The target is an XkdX family protein from Lactobacillus.

Target sequence: MLNFDFVFVPFDLTPLYESTVQQYRWGWFGKDYLKSQVDAGLLPAKYYEEATGEKYEKADKKTSTKAN

Starting binder sequence: SNSDEEEVERLKNRLLALLRMAWLYIQKKAEEEGDEELIEDFKDTFIALLETTDSDLLRRLAEEYIARFQEAAKNGDAEELAKLAIEFMKEFQ

Computed backbone of the complex, before any changes:
Amino acid sequence: MLNFDFVFVPFDLTPLYESTVQQYRWGWFGKDYLKSQVDAGLLPAKYYEEATGEKYEKADKKTSTKAN
Amino acid sequence: SNSDEEEVERLKNRLLALLRMAWLYIQKKAEEEGDEELIEDFKDTFIALLETTDSDLLRRLAEEYIARFQEAAKNGDAEELAKLAIEFMKEFQ
């Protein structure tokens, strides 16, 4: 967990997370970016799921077990 | 080297996270002043930062900006966060 980039601030972060979902819906970035933010502890997984409609799965294990 | 790529990606993610935090104040400022160009400039900067692979640029930006953004965020200084984001956007012009 990287705490000096994610230092506690004196305000509610919910607007930050909702604006991130909105930016995704506007096409600013894709799912890979959102996943990277959840992986880094910078976005709660529920907002990934809200934005994409998919369950978040941690990519730590290289989800390449499907084909090949 | 692999550790250099991991460090650069970490710095990039930190810069992107700090920009997203500043977005709250950029959006508010743009709405209050009717400044649609500010919204577009922020979007363009965010996408450019997301897409860049220039590790020297990322290291320099991280060195110049991360501590300044963090201090403003800790203080709840919305005006300073917006000013820093605007200054940062000029790096991509």
């Amino acid at each position: 967990m990287l705490n000096f980039d994610f230092v506690f601030v004196p305000f509610d972060l919910t607007p930050l997370y909702e604006s991130t979902v909105q930016q995704y819906r506007w096409g600013w970035f894709g799912k890979d970016y959102l996943k990277s933010q959840v992986d880094a502890g910078l976005l709660p997984a529920k907002y990934y799921e809200e934005a994409t409609g998919e369950k978040y799965e941690k990519a730590d294990k290289k989800t390449s077990t499907k084909a090949n | 080297s692999n550790s250099d790529e991991e460090e650069v990606e970490r710095l990039k993610n930190r810069l992107l996270a700090l920009l997203r935090m500043a977005w709250l104040y950029i959006q508010k400022k743009a709405e209050e002043e009717g400044d649609e160009e500010l919204i577009e400039d922020f979007k363009d900067t965010f996408i450019a930062l997301l897409e860049t692979t220039d590790s020297d640029l990322l290291r320099r930006l991280a060195e110049e900006y991360i501590a300044r953004f963090q201090e403003a965020a800790k203080n709840g200084d919305a005006e300073e966060l917006a000013k820093l984001a605007i200054e940062f956007m000029k790096e991509f012009q």

All structures and binding outcomes here are computed, and only experiments could confirm them.

## Trial 1

What happens when the binder's first helix changes leucine 16 to phenylalanine, arginine 20 to glutamine and tyrosine 25 to glutamine?

Result: Computed binding goes up, and this design becomes the template for further substitutions. Phe16 packs against target Tyr33, as leucine did. Arg20 hydrogen-bonded to target Thr20, Tyr33 and Gln37, whereas the shorter, neutral Gln20 bonds to target Gln23. Position 25 gives up a faint contact with target Phe11. No single substitution can be credited.

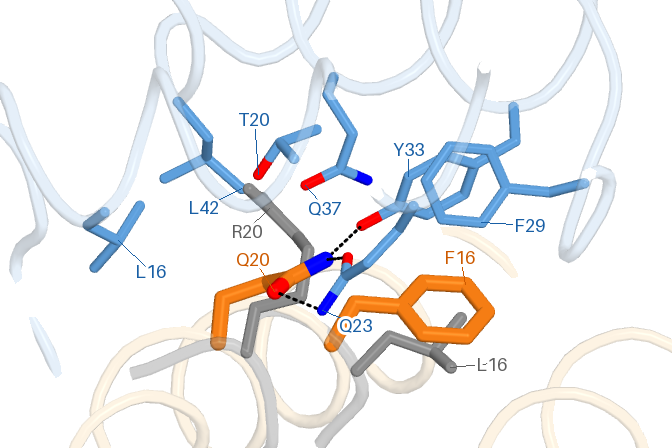
Arginine 20 to glutamine and leucine 16 to phenylalanine near target Gln23 and Tyr33, with old side chains gray, new ones orange and target residues blue. Each close-up shows one of several predicted models, with close polar atoms joined by dashes; the text goes by what most predictions agree on, which may be fewer bonds.

## Trial 2

What follows from glutamate 9 to lysine and alanine 17 to phenylalanine in helix 1, with isoleucine 66 to leucine and lysine 74 to arginine in helix 3?

Result: The design ranks far better and becomes the template. Ala17 reached only target Phe4, while Phe17 also meets target Phe6, Val7, Leu16 and Leu42. Leu66 and Arg14 gain packing against target Phe6, and Asn13 adds hydrogen bonds to target Ser36 and Gln37. Arg74 only grazes the target, and Lys9 stays clear. Burying the new ring among hydrophobic residues plausibly contributes most, though it is not tested alone.

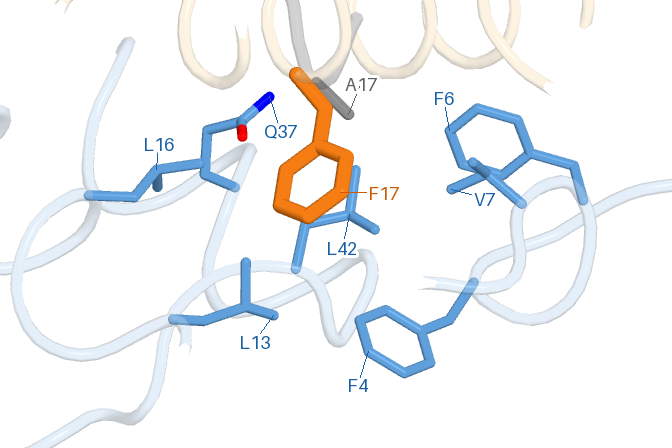
Alanine 17 to phenylalanine among target Phe4, Phe6, Val7, Leu16 and Leu42.

## Trial 3

How does the template respond to arginine 14 to tyrosine, glutamine 20 to isoleucine, tryptophan 23 to histidine and arginine 74 to valine?

Result: It falls far behind in the prediction, with no reliable bound arrangement. In the template, Gln20 hydrogen-bonds to target Thr20, Gln23 and Tyr33, which isoleucine's side chain cannot do. Histidine also offers less surface than Trp23 to target Trp26 and Trp28. Either loss could matter.

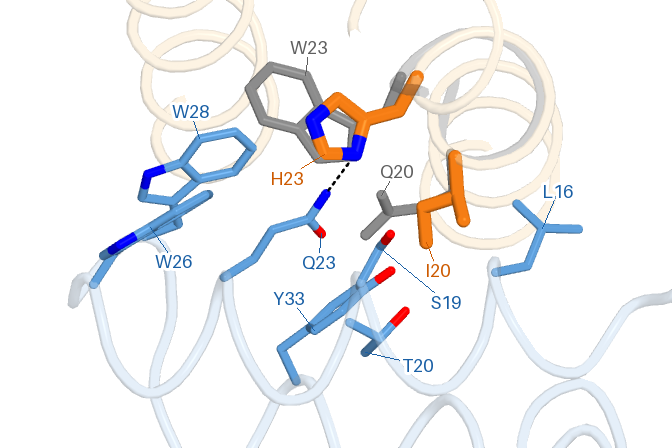
Glutamine 20 to isoleucine and tryptophan 23 to histidine near target Thr20, Gln23, Trp26 and Trp28.

## Trial 4

What about phenylalanine 17 to isoleucine and glutamine 20 to leucine, plus phenylalanine 46 to tyrosine and leucine 50 to alanine in helix 2?

Result: This is a much poorer predicted binder, and its placement is uncertain. Template Phe46 and Leu50 both rest against target Tyr33. Altering that packing, removing the ring at 17 and losing Gln20's polar group are all possible causes.

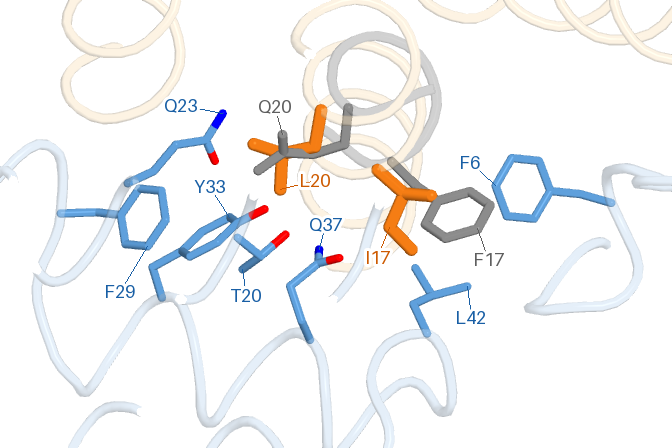
Phenylalanine 17 to isoleucine and glutamine 20 to leucine, overlaid on the template's pose near target Phe6, Thr20 and Tyr33.

## Trial 5

How does glutamine 20 to leucine fare alongside lysine 43 to valine and leucine 66 to tyrosine?

Result: Computed binding drops sharply, leaving no dependable pose. Leucine again lacks Gln20's hydrogen-bonding group, and valine may be too short to replace Lys43 against target Trp28. Tyrosine also adds bulk where Leu66 meets target Phe6.

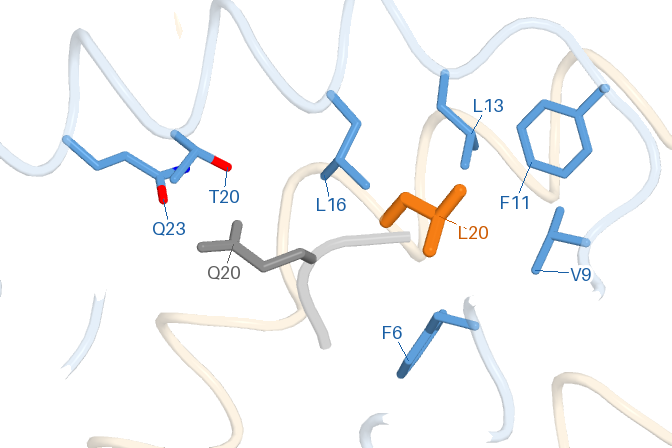
Glutamine 20 to leucine with target Leu16, Thr20 and Gln23.

## Trial 6

What is the effect of arginine 14 to lysine, methionine 21 to isoleucine, leucine 24 to glutamate and alanine 73 to histidine?

Result: Together they are expected to hurt badly. The binder shifts, position 14 leaves target Phe6, and Ile21 only brushes target Leu16, where methionine packed. Glu24 loses leucine's contact with target Pro15, a nonpolar surface that probably suits a charge poorly. His73 remains marginal.

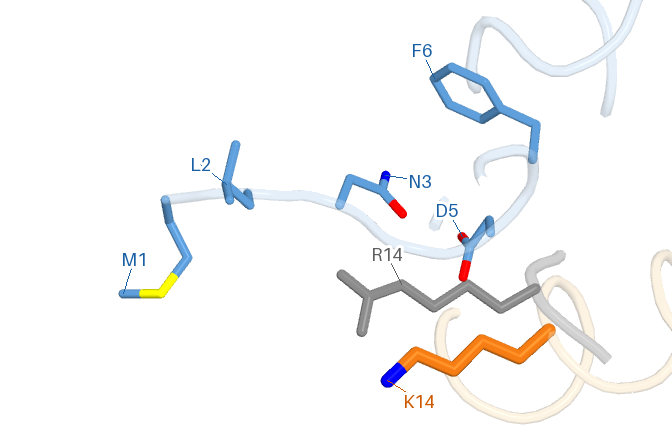
Arginine 14 to lysine beside target Asp5 and Phe6.

## Trial 7

What does glutamate 63 to tyrosine do alone, in helix 3?

Result: The variant ranks worse. Neither side chain steadily touches the target, yet binder Arg14 and Leu18 lose target Phe6, and Phe17 loses target Val7. The effect appears indirect, and the contacts do not reveal its cause.

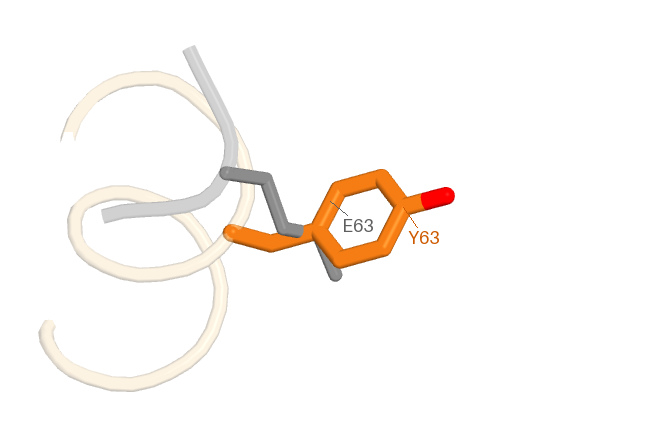
Glutamate 63 to tyrosine, with no target residue close enough to draw.

## Trial 8

What happens with glutamine 20 to lysine alone?

Result: Computed binding goes down. Lys20 keeps the hydrogen bonds to target Thr20 and Gln23 but packs against target Tyr33 instead of bonding to it. Binder Asn13 also loses bonds to target Ser36 and the backbone-mediated link to Gln37. A longer, charged side chain may seat the helix less well.

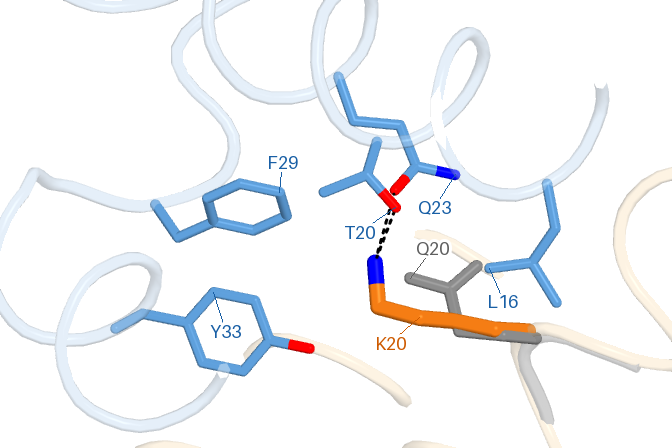
Glutamine 20 to lysine near target Thr20, Gln23 and Tyr33, with the old binder overlaid on the new pose.

## Trial 9

How does helix 1 respond to arginine 10 to lysine, phenylalanine 16 to tyrosine, glutamine 20 to methionine and leucine 24 to histidine?

Result: The design ranks far worse and cannot be placed reliably. Methionine removes Gln20's amide, while more polar groups replace those packed against target Tyr33 and Pro15. Both changes could weaken the fit. Arg10 had no steady contact to lose.

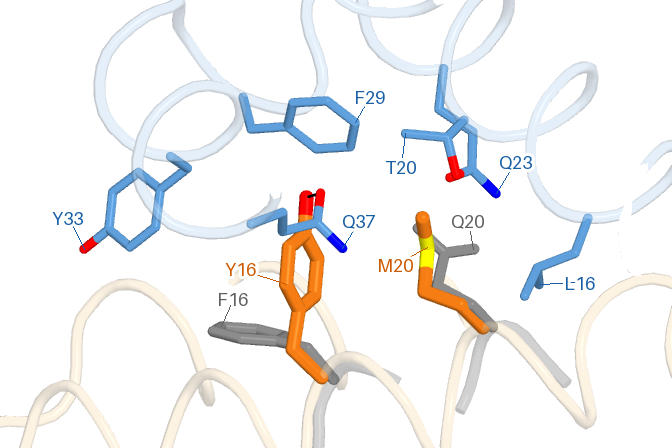
Glutamine 20 to methionine and phenylalanine 16 to tyrosine near target Thr20, Gln23 and Tyr33.

## Trial 10

What comes of tryptophan 23 to threonine by itself?

Result: Predicted binding falls steeply, and no convincing pose emerges. Trp23 lies against target Trp26 and Trp28, and little threonine probably cannot cover those broad rings. This fits trial 3, where the same tryptophan is replaced.

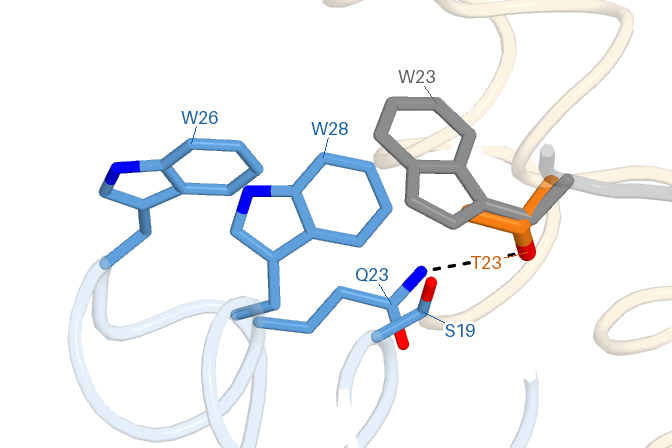
Tryptophan 23 to threonine beside target Trp26 and Trp28.

## Trial 11

What about asparagine 13 to threonine, lysine 43 to leucine and alanine 73 to tryptophan?

Result: The variant comes out far behind, with its predicted position unresolved. Threonine may not reproduce Asn13's hydrogen bonds to target Ser36 and Gln37. Tryptophan could crowd the target residues that Ala73 skims, and Lys43's contact with target Trp28 is also at stake.

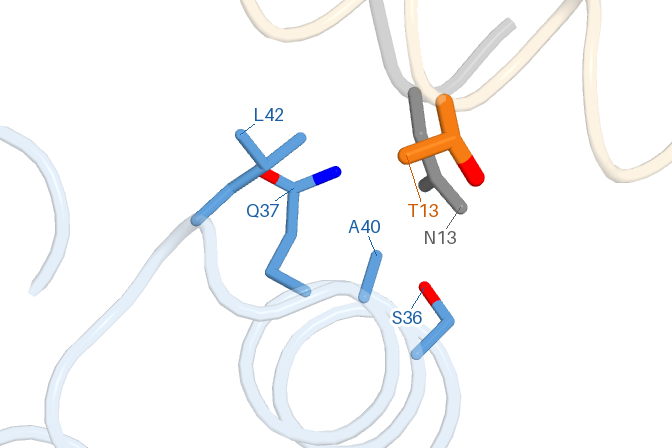
Asparagine 13 to threonine near target Ser36, Gln37 and Ala40.

## Trial 12

How do phenylalanine 16 to leucine, isoleucine 39 to phenylalanine, phenylalanine 46 to valine and leucine 66 to tyrosine combine?

Result: They yield a poorer predicted binder. Leu16 keeps target Tyr33, and Phe39 newly reaches target Trp26 and Trp28. However, Val46 trades target Tyr33 for Trp28, and Tyr66 loses target Phe6. The added aromatic packing apparently fails to offset the losses.

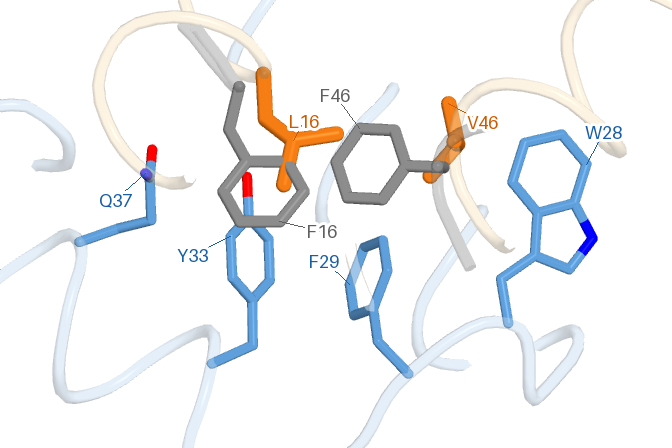
Phenylalanine 46 to valine and phenylalanine 16 to leucine near target Trp28, Phe29 and Tyr33.

## Trial 13

What follows from asparagine 13 to isoleucine, phenylalanine 46 to leucine and glutamine 70 to phenylalanine?

Result: The set is expected to hurt. Ile13 keeps a backbone-mediated bond to target Gln37 but loses the side-chain bonds. Phe70 packs against target Phe8, giving up glutamine's bond to the backbone of target Phe6. Leu46 leaves target Phe29 and Tyr33 for Trp28. Nonpolar packing may be a poor substitute for those hydrogen bonds.

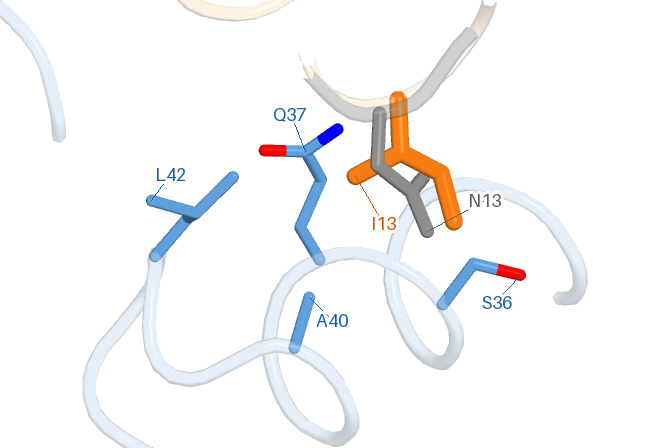
Asparagine 13 to isoleucine beside target Ser36 and Gln37.

## Trial 14

What does phenylalanine 16 to alanine do on its own?

Result: It comes out ahead in the prediction and becomes the template. Ala16 still touches target Tyr33, and binder Ile47 gains target Trp28, although Phe17 loses target Val7 and Gln20 its bond to target Tyr33. The smaller side chain may let the helices settle more comfortably, but the contacts do not establish this.

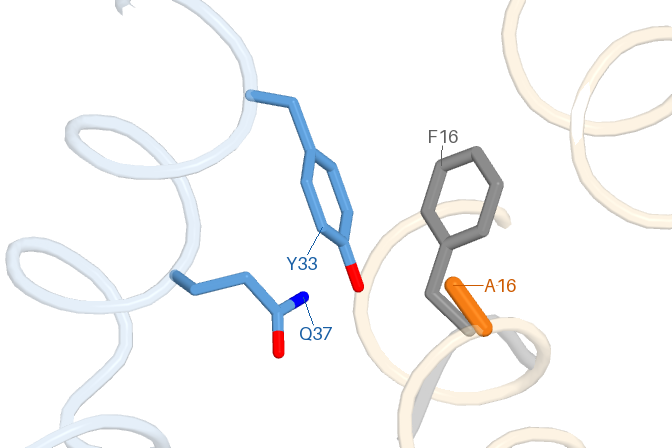
Phenylalanine 16 to alanine near target Tyr33 and Gln37.

## Trial 15

How does this template handle phenylalanine 17 to tyrosine, glutamine 20 to lysine and leucine 50 to tyrosine?

Result: It ranks far worse, with no trustworthy pose. Tyr17 would bring a hydroxyl into hydrophobic surroundings, and Tyr50 might crowd target Phe29 and Tyr33, where leucine packs. Lys20 is already unfavorable alone in trial 8.

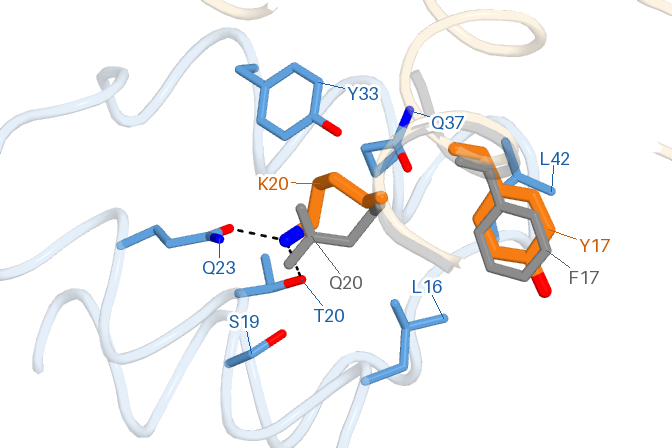
Phenylalanine 17 to tyrosine and glutamine 20 to lysine near target Leu16, Thr20, Gln23 and Leu42.

## Trial 16

What happens with phenylalanine 42 to aspartate in helix 2?

Result: Computed binding goes far down. Phe42 packed against target Trp28, whereas Asp42 makes no steady contact. Binder Ile47 also loses target Trp28, and Trp23 loses target Trp26. A short, charged side chain seems unable to support this aromatic cluster.

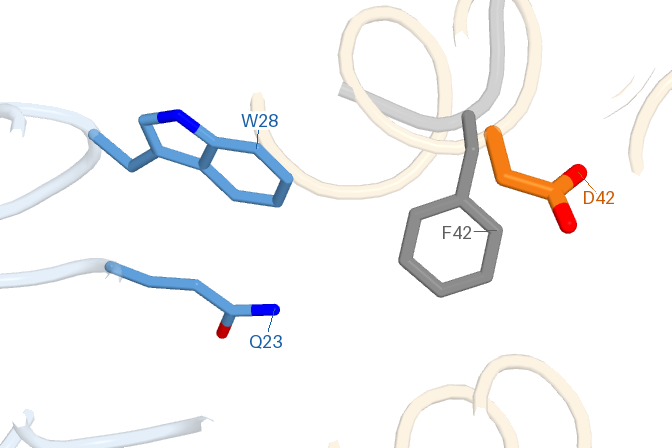
Phenylalanine 42 to aspartate near target Trp28.

## What the target favors

The best design, from trial 14, also carries the substitutions of trials 1 and 2, except that Ala16 replaces Phe16. It ranks far above the start, with a confidently predicted interface.

Final binder sequence: SNSDEEEVKRLKNRLAFLLQMAWLQIQKKAEEEGDEELIEDFKDTFIALLETTDSDLLRRLAEEYLARFQEAARNGDAEELAKLAIEFMKEFQ

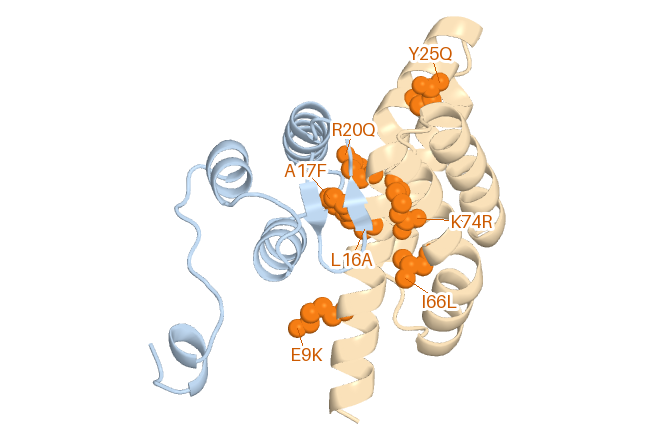
The final complex, with the target pale blue, the binder pale orange and side chains differing from the start as orange spheres.

The predictions favor large aromatic side chains at binder positions 23 and 42, against target Trp28, and a small one at 16. They favor neutral glutamine over lysine at 20, hydrogen-bonding to target Thr20 and Gln23.

Combined substitutions give less direct support for Phe17 among target Phe4, Phe6, Leu16 and Leu42, for hydrophobic Met21 and Leu24 against target Leu16 and Pro15, and for Phe46 and Leu50 against target Phe29 and Tyr33. They likewise favor the hydrogen-bonding amides of Asn13 and Gln70.

The predictions argue against shrinking Trp23, putting a charge at 42 or making position 20 hydrophobic. Even a position outside the interface, such as Glu63, cannot be assumed free to change.